# Reshaping a nanobody against a bacterial cupin

The target is a cupin from Gammaproteobacteria, or possibly one domain of it. The site is a patch of strands and adjoining loops that mixes aromatic and charged side chains.

Target sequence: MNTITIPAITSDVTGLSVFKEVEYSVEDYNGLMISERQGALNFRYRISEPGYFSTWHVAGDPTLIIIRSGTLRMTLRNGEYRDFSSGDLFIAQDKLDNNEVFDQQKNGHTAELIGDQLLQAVHIKLSKSV

Starting nanobody: QVQLVESGGGLVQAGGSLTLSCVASGRTLRHNRKGWFRQAPGKEREFVAAILYRAGVANYADSVKGRFTISRDDAKNTVYLQMNSLKPEETAVYYCAAENPRRSRLEPEDFAYWGQGTQVTVSS

Backbone model:
């Protein structure tokens, strides 16, 4: 079985942001090992300068982020983190339930540009959570 | 070259306090999570506390929560461990350490840089 595995940040059943792995099956299509189509709404190009830091927040809408250059650190409330560098990609899709107010002690993740290299990324809004 | 240098160890009576300091040299450690492990005679090295740059998350071993406080001074590239209400069983060599993994779960193997250690002795 051939699969592609994509890292993601998602909300668990208690509302905490956690890392998970999303798997996509791939099949041979005219010499490509390729997944089924994934729905996307729009995309944007992003640049962040050294020193960039986004404090505790949730993604809300699911977003595929592709790192073209630089290193972006995503940190969870328990101190677990992952660094994503050139060629890495991940999905940010942690969110609050409809009536939930953001909890300053519990919800979200941080994002930080590590080092002195400019961050360049593509943000792709996905049509649904994975 | 990367160096971590601890200071502040010594002899203290049970119930007393000590502050440990760790000065990091080398610009590659600025963003690294830094923390403290300790090793008592005949025991394995155990996690004490760590703090992450910018996000500010501090993690503590259960045995020290509420008594120890980790902090940092980024301008001096220094991490501090304030140890209050010390117990005799906390007698150990305390090591400063810094992570350098792409992902971290606060395990000893995630720490790539280690100091030489500073002795803390808590007398009854």
């Amino acid at each position: 079985m051939n699969t592609i595995t994509i890292p993601a940040i998602t909300s668990d059943v208690t509302g905490l942001s956690v890392f998970k792995e999303v798997e996509y099956s791939v099949e041979d299509y005219n010499g490509l090992m390729i997944s089924e189509r994934q729905g996307a709404l729009n995309f944007r190009y992003r640049i962040s300068e050294p020193g960039y830091f986004s404090t505790w927040h949730v993604a809300g809408d699911p977003t595929l982020i592709i790192i073209r250059s630089g290193t972006l650190r995503m940190t969870l409330r328990n101190g677990e983190y992952r660094d994503f560098s050139s060629g890495d990609l991940f999905i940010a899709q942690d969110k609050l339930d409809n009536n939930e107010v953001f909890d300053q002690q519990k919800n979200g993740h941080t994002a930080e540009l590590i080092g002195d290299q400019l961050l360049q990324a593509v943000h792709i809004k996905l049509s649904k959570s994975v | 070259q990367v160096q971590l240098v601890e200071s502040g160890g010594g002899l203290v009576q049970a119930g007393g306090s000590l502050t440990l300091s760790c000065v990091a040299s080398g610009r590659t450690l600025r963003h690294n999570r830094k923390g403290w492990f300790r090793q008592a005679p005949g025991k394995e090295r155990e996690f004490v506390a760590a703090i992450l740059y910018r996000a500010g998350v501090a993690n503590y071993a259960d045995s020290v929560k509420g008594r120890f406080t980790i902090s940092r001074d980024d301008a001096k590239n220094t991490v501090y461990l304030q140890m209050n209400s010390l117990k005799p069983e906390e007698t150990a060599v305390y090591y400063c350490a810094a992570e350098n993994p792409r992902r971290s779960r606060l395990e000893p193997e995630d720490f790539a840089y280690w100091g030489q250690g500073t002795q803390v002795t808590v007398s009854s």

Numbering runs sequentially along each chain, not by an antibody scheme. All structures and binding outcomes here are computer predictions, not measurements. Each trial alters the parent, the best design so far, and its changes are dropped unless the variant becomes the new parent.

## Trial 1: Y53H+A55M+S104Y

In the binder's CDR2, Tyr53 grazes the target's Glu112 and Ala55 rests on Thr75. In CDR3, Ser104 lies against the target's Tyr81, and their backbones hydrogen-bond.

With these changes, predicted affinity falls sharply. No reliable bound arrangement emerges. Larger side chains at 55 and 104 may crowd the interface, but neither is tested alone.

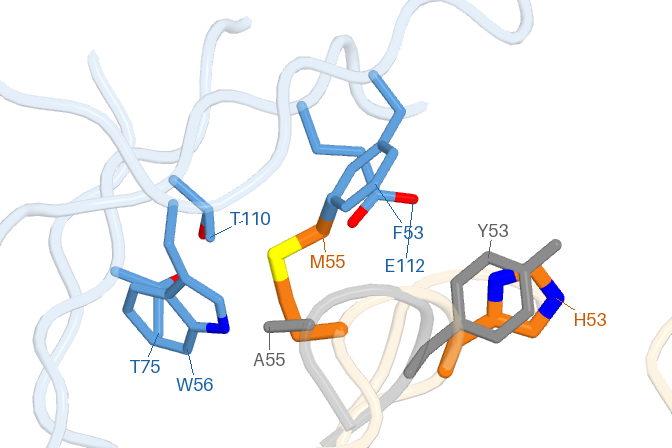
A55M and Y53H near the target's Phe53, Thr75 and Glu112, with old side chains gray, new ones orange and target residues blue. Only one of the repeated predictions is pictured each time, with dashes for its possible hydrogen bonds; the text counts only contacts that most of the models share.

## Trial 2: R54H+S104Y

The binder's Arg54 hydrogen-bonds to the backbone of the target's Gly51 and leans on Phe53 and Glu112. Ser104, beside the target's Tyr81, again becomes tyrosine.

The thing to know about this pair is that it greatly weakens the modelled interaction. The complex is again uncertain, casting suspicion on the shared S104Y.

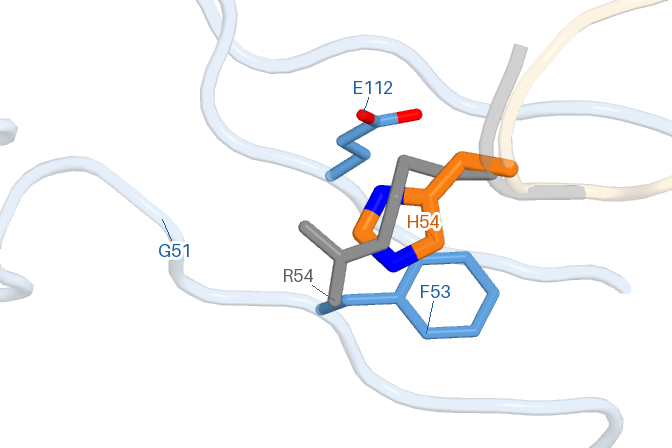
R54H beside the target's Gly51, Phe53 and Glu112.

## Trial 3: R33T

Arg33, in the binder's CDR1, hydrogen-bonds to the target's Gly79 backbone and lies against Tyr81.

Should the binder carry R33T, its affinity is expected to drop steeply. The model finds no convincing placement. Threonine probably lacks the reach, and perhaps the charge, that this position needs.

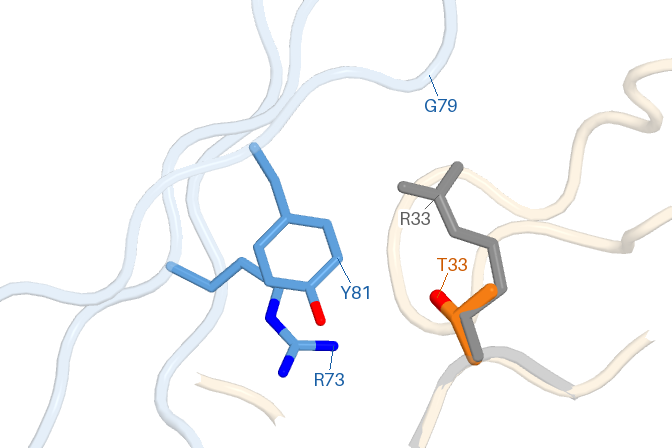
R33T overlaid on the parent's pose, near the target's Arg73, Gly79 and Tyr81.

## Trial 4: H31I+S104W

The binder's His31 makes a backbone hydrogen bond to the target's Arg73, bonds to the Gly115 backbone and touches Ile114. Ser104 pairs with the target's Tyr81.

Under this variant, the predicted interaction is strongly disfavoured. The docking is unresolved. Isoleucine cannot hydrogen-bond through its side chain and tryptophan is bulky, so either could be responsible.

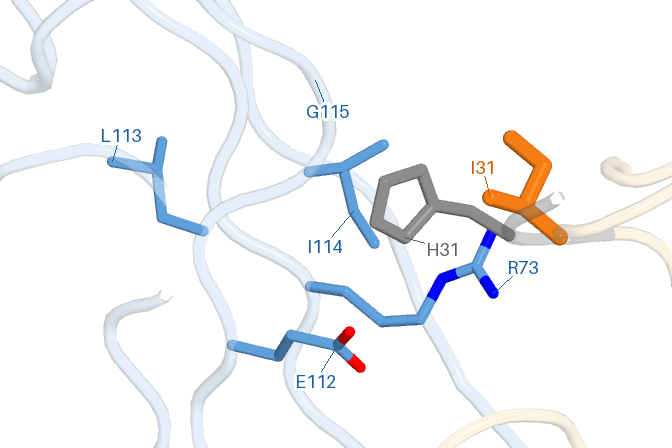
H31I among the target's Arg73, Glu112, Ile114 and Gly115.

## Trial 5: L52A+R103T+S104K

The binder's Leu52 covers the target's Thr75 and Tyr81. Arg103 rests on the target's Arg82 despite their like charges, and Ser104 adjoins Tyr81.

In the event of these changes, computed affinity decreases greatly. No dependable complex appears. Any relief of charge repulsion may be outweighed by lost packing or a longer residue at 104.

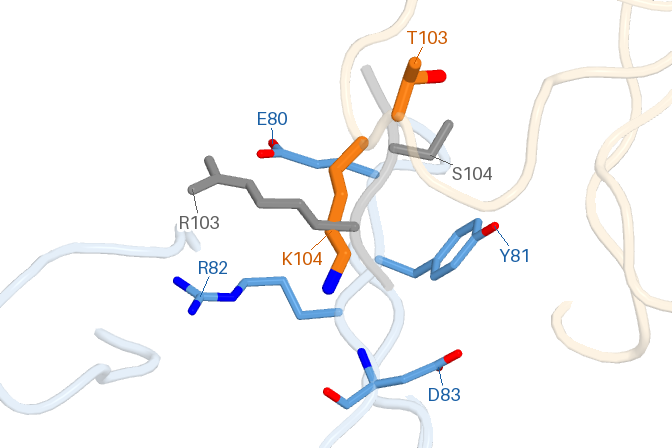
S104K and R103T along the target's Glu80 to Asp83.

## Trial 6: K34L

Lys34, in the binder's CDR1, has no lasting contact with the target.

K34L strengthens the predicted interaction, and the variant becomes the parent. Leu34 makes no steady contact either, and Leu52 loses the target's Thr75. The contacts do not explain the gain, though leucine may pack better within the nanobody.

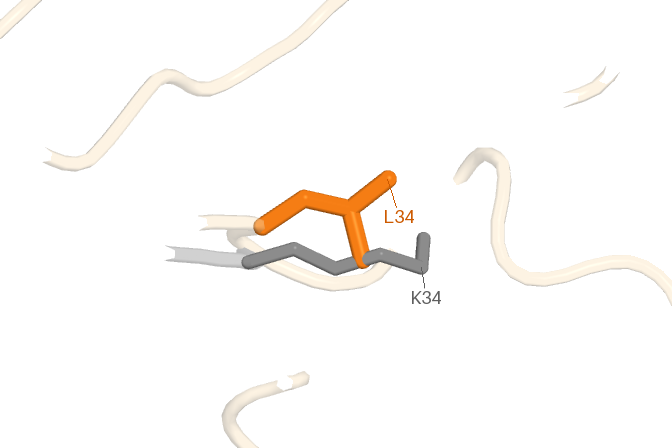
K34L, with no target residue close enough to draw.

## Trial 7: R33Y

The binder's Arg33 reaches the target's Gly79 backbone and Tyr81.

Should the binder carry R33Y, its modelled affinity falls a long way. Tyrosine keeps the hydrogen bond and touches both residues, while Pro101 and Arg102 gain bonds to the target's Tyr81 and Ser85. However, Leu52 loses Tyr81 and Val57 loses Gly79, so the ring may displace its neighbours.

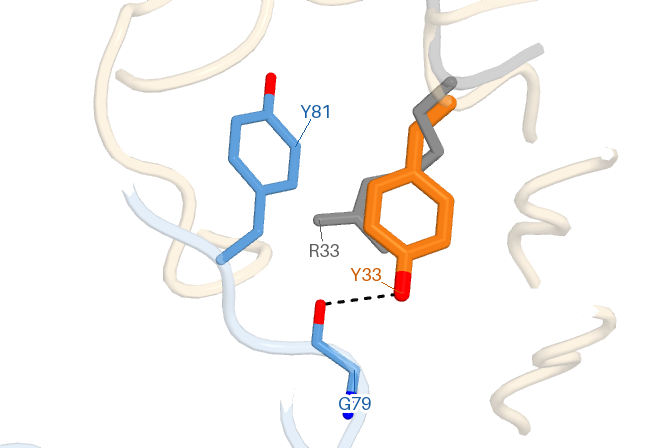
R33Y beside the target's Gly79 and Tyr81.

## Trial 8: L52M+R54M+R102V

The binder's Leu52 touches the target's Tyr81, Arg54 spans Gly51, Phe53 and Glu112, and Arg102 hydrogen-bonds to the Asp83 backbone.

Under this variant, the computed interaction is disfavoured. Met52 adds contact with Thr75, but Met54 drops the Gly51 bond and Val102 loses steady contact altogether. The missing hydrogen bonds may outweigh the added packing.

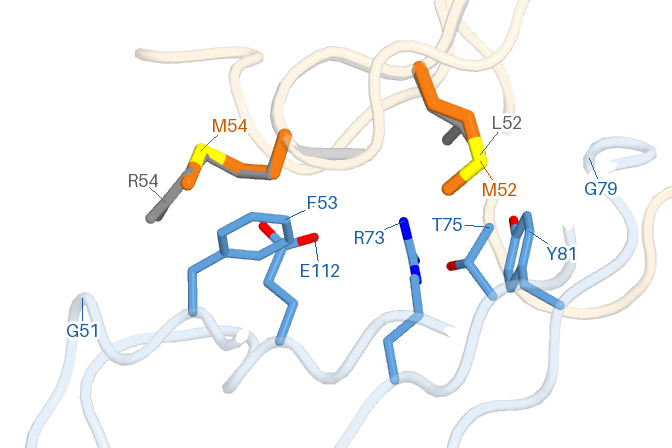
L52M and R54M near the target's Gly51, Phe53, Thr75, Tyr81 and Glu112.

## Trial 9: R54Q+R102K

Both binder arginines hydrogen-bond to target backbone, Arg54 at Gly51 and Arg102 at Asp83.

With this pair, predicted affinity stays about level, and the parent stands. Gln54 still rests on Phe53 and Glu112 without the Gly51 bond, and Lys102 pairs backbones with Asp83. The Gly51 bond therefore looks dispensable, which hints that position 102 mattered more in trial 8.

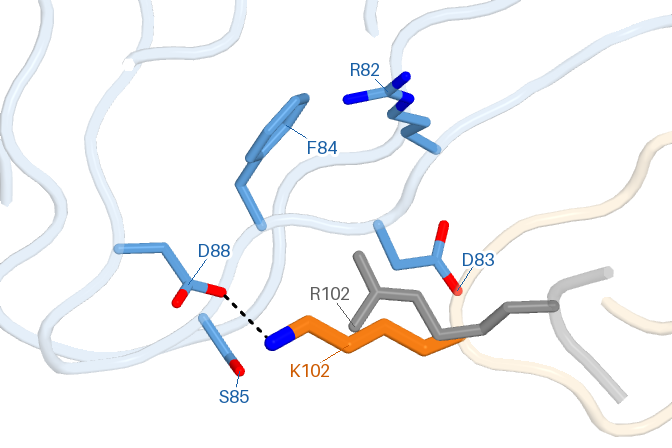
R102K near the target's Arg82, Asp83, Ser85 and Asp88.

## Trial 10: P108E

Pro108, in the binder's CDR3, makes no steady target contact.

P108E leaves the modelled interaction much as it was and is not kept. Glu108 also stays clear, which probably explains the tolerance. New contacts from Pro101 to the target's Tyr81 and Leu106 to Gly79 bring no evident benefit.

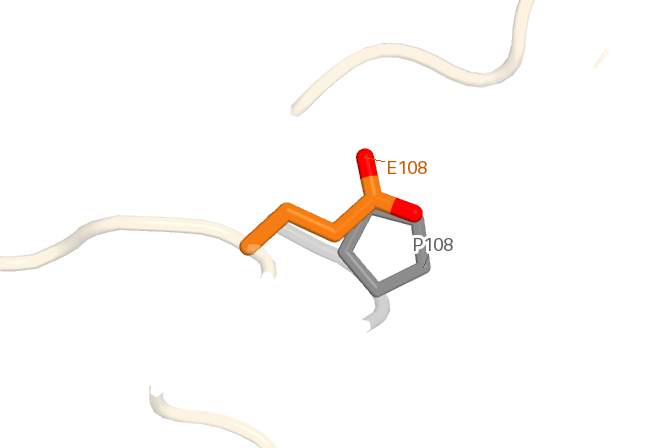
P108E, with no target residue within drawing range.

## Trial 11: L52V+R102N

The binder's Leu52 sits on the target's Tyr81, and Arg102 bonds to the Asp83 backbone.

Should the binder carry both changes, its expected affinity falls markedly. Asn102 keeps its bond, but Val52 touches Gly79 instead of Tyr81. Arg54 gains a salt bridge to the target's Glu112, while His31 loses its bonds to Glu112 and Gly115. The interface may have shifted at His31's expense.

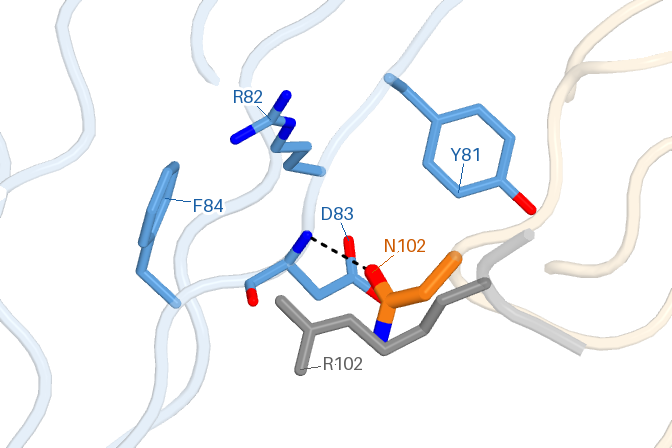
R102N alongside the target's Tyr81 to Phe84.

## Trial 12: N32S+V57I+P101V

The binder's Asn32 has no steady contact, Val57 touches the target's Trp56 and Gly79, and Pro101 only brushes Tyr81.

Under this variant, the predicted interaction is favoured, making it the parent. Ser32 stays clear, Ile57 meets Trp56 and Arg77, and Val101 makes a backbone hydrogen bond to Tyr81. The binder's Arg30 and Arg103 form salt bridges with Asp116 and Glu21, and Arg102 bonds to Ser85. Better-seated loops could explain the gain, but no single change can be credited.

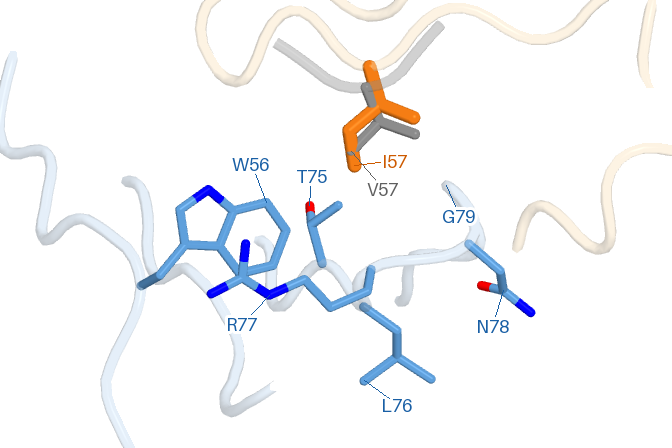
V57I near the target's Trp56, Arg77 and Gly79.

## Trial 13: E107R+F111Y

Neither Glu107 nor Phe111, in the binder's CDR3, steadily touches the target.

With these changes, computed affinity increases, and both are carried forward. The new residues also stay clear, while Leu106 gains the target's Asn78 and Ile57 loses Arg77. The effect is probably indirect, perhaps through loop shape or charge.

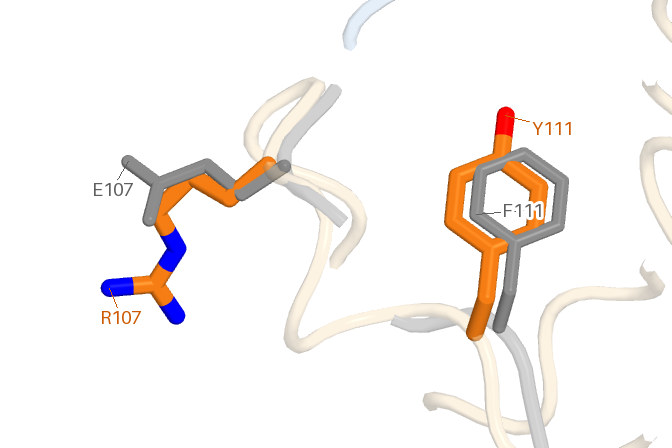
E107R and F111Y, with no target residue near enough to show.

## Trial 14: E99H+R102K+S104V

The binder's Glu99 and Ser104 both hydrogen-bond with the target's Tyr81. Arg102 bonds to Asp83 and forms a salt bridge with Asp88.

This trio greatly weakens the predicted interaction. No trustworthy pose remains. Since Lys102 was tolerated in trial 9, the changes around Tyr81 are the likelier cause.

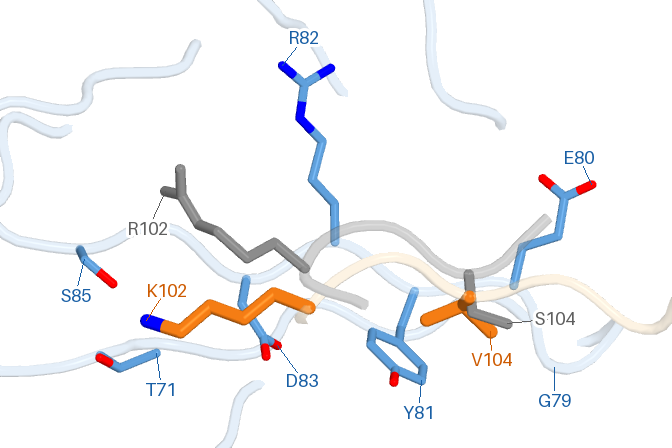
R102K and S104V overlaid on the parent's pose, near the target's Tyr81, Arg82 and Asp83.

## Trial 15: Y53K+A112G

The binder's Tyr53 rests on the target's Glu112, while its own Ala112, in CDR3, has no steady contact.

Should the binder carry this pair, its modelled affinity rises, giving a new parent. Neither new residue holds a contact. His31 bonds to the target's Glu112, Ala55 meets Thr75 as Leu52 leaves it, and Glu99 packs against Tyr81. Removing the ring may give His31 better access.

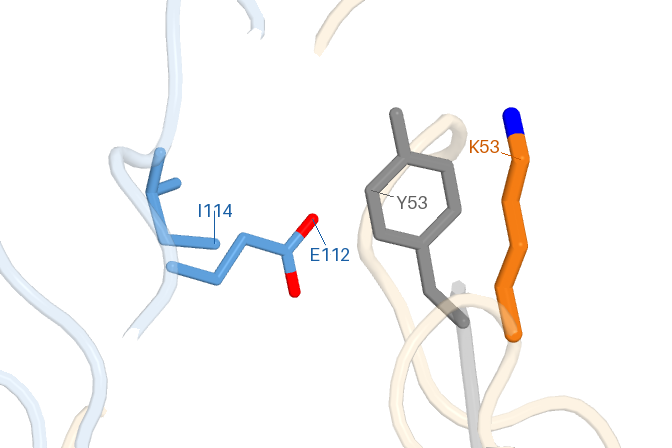
Y53K near the target's Glu112 and Ile114.

## Trial 16: H31E+E99L+L106Q

The binder's His31 engages the target's Arg73, Glu112, Ile114 and Gly115. Glu99 bonds to Tyr81, and Leu106 lies across Asn78, Gly79 and Glu80.

Under this variant, the computed interaction is heavily disfavoured. The binder's placement becomes uncertain. Glu31 could repel the target's Glu112, and leucine cannot replace Glu99's side-chain hydrogen bonding.

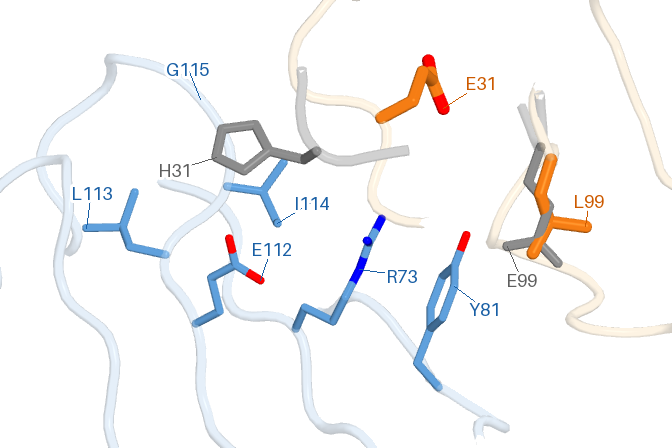
H31E and E99L overlaid on the parent's pose, near the target's Arg73, Tyr81 and Glu112.

## Trial 17: R33Y

In the current parent, Arg33 hydrogen-bonds to the target's Gly79 backbone.

With R33Y, predicted affinity again decreases sharply. Tyrosine keeps the bond and touches Gly79 and Tyr81, but Glu99 loses its packing on Tyr81 and Leu106 loses Asn78. As both threonine and tyrosine fare badly, arginine's slender reach or positive charge probably matters.

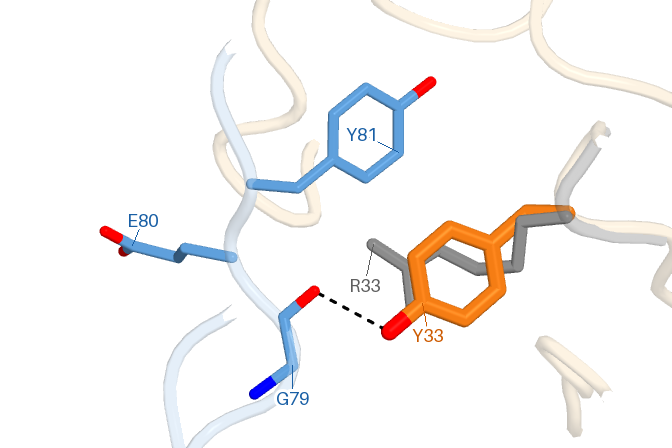
R33Y beside the target's Gly79, Glu80 and Tyr81.

## What this target wants

The best design comes from trial 15 and carries N32S+K34L+Y53K+V57I+P101V+E107R+F111Y+A112G. Its interface is confidently modelled, and it is predicted to bind far better than the start.

Final nanobody: QVQLVESGGGLVQAGGSLTLSCVASGRTLRHSRLGWFRQAPGKEREFVAAILKRAGIANYADSVKGRFTISRDDAKNTVYLQMNSLKPEETAVYYCAAENVRRSRLRPEDYGYWGQGTQVTVSS

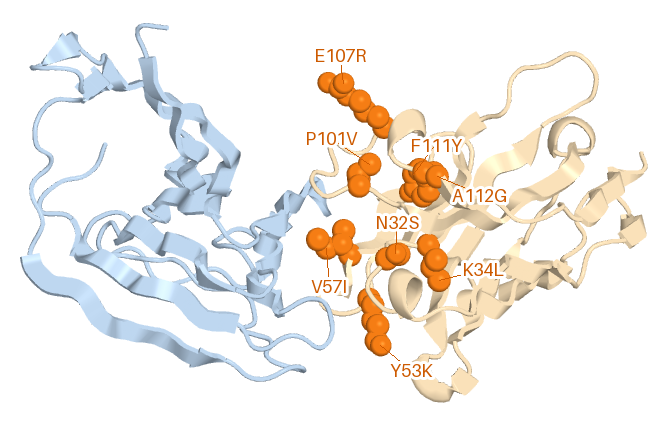
The final complex, with the target pale blue, the binder pale orange and changed side chains as orange spheres.

The predictions favour a binder gathered around the target's Gly79 to Asp83, especially Tyr81. That means arginine at 33, leucine at 52, glutamate at 99 and a small serine at 104. Position 102 suits a long, positive side chain near the target's Asp83 and Asp88. His31 holds a second patch around the target's Glu112 and Gly115. Aliphatic residues at binder positions 57 and 106 supply packing, and arginines at 27, 30 and 103 meet acidic partners.

The predictions argue against replacing Arg33 and, less certainly because the changes came in groups, against enlarging Ser104, shortening Leu52 or replacing His31 or Glu99. They favour keeping that core and varying its surroundings, since most retained changes make no steady contact with the target.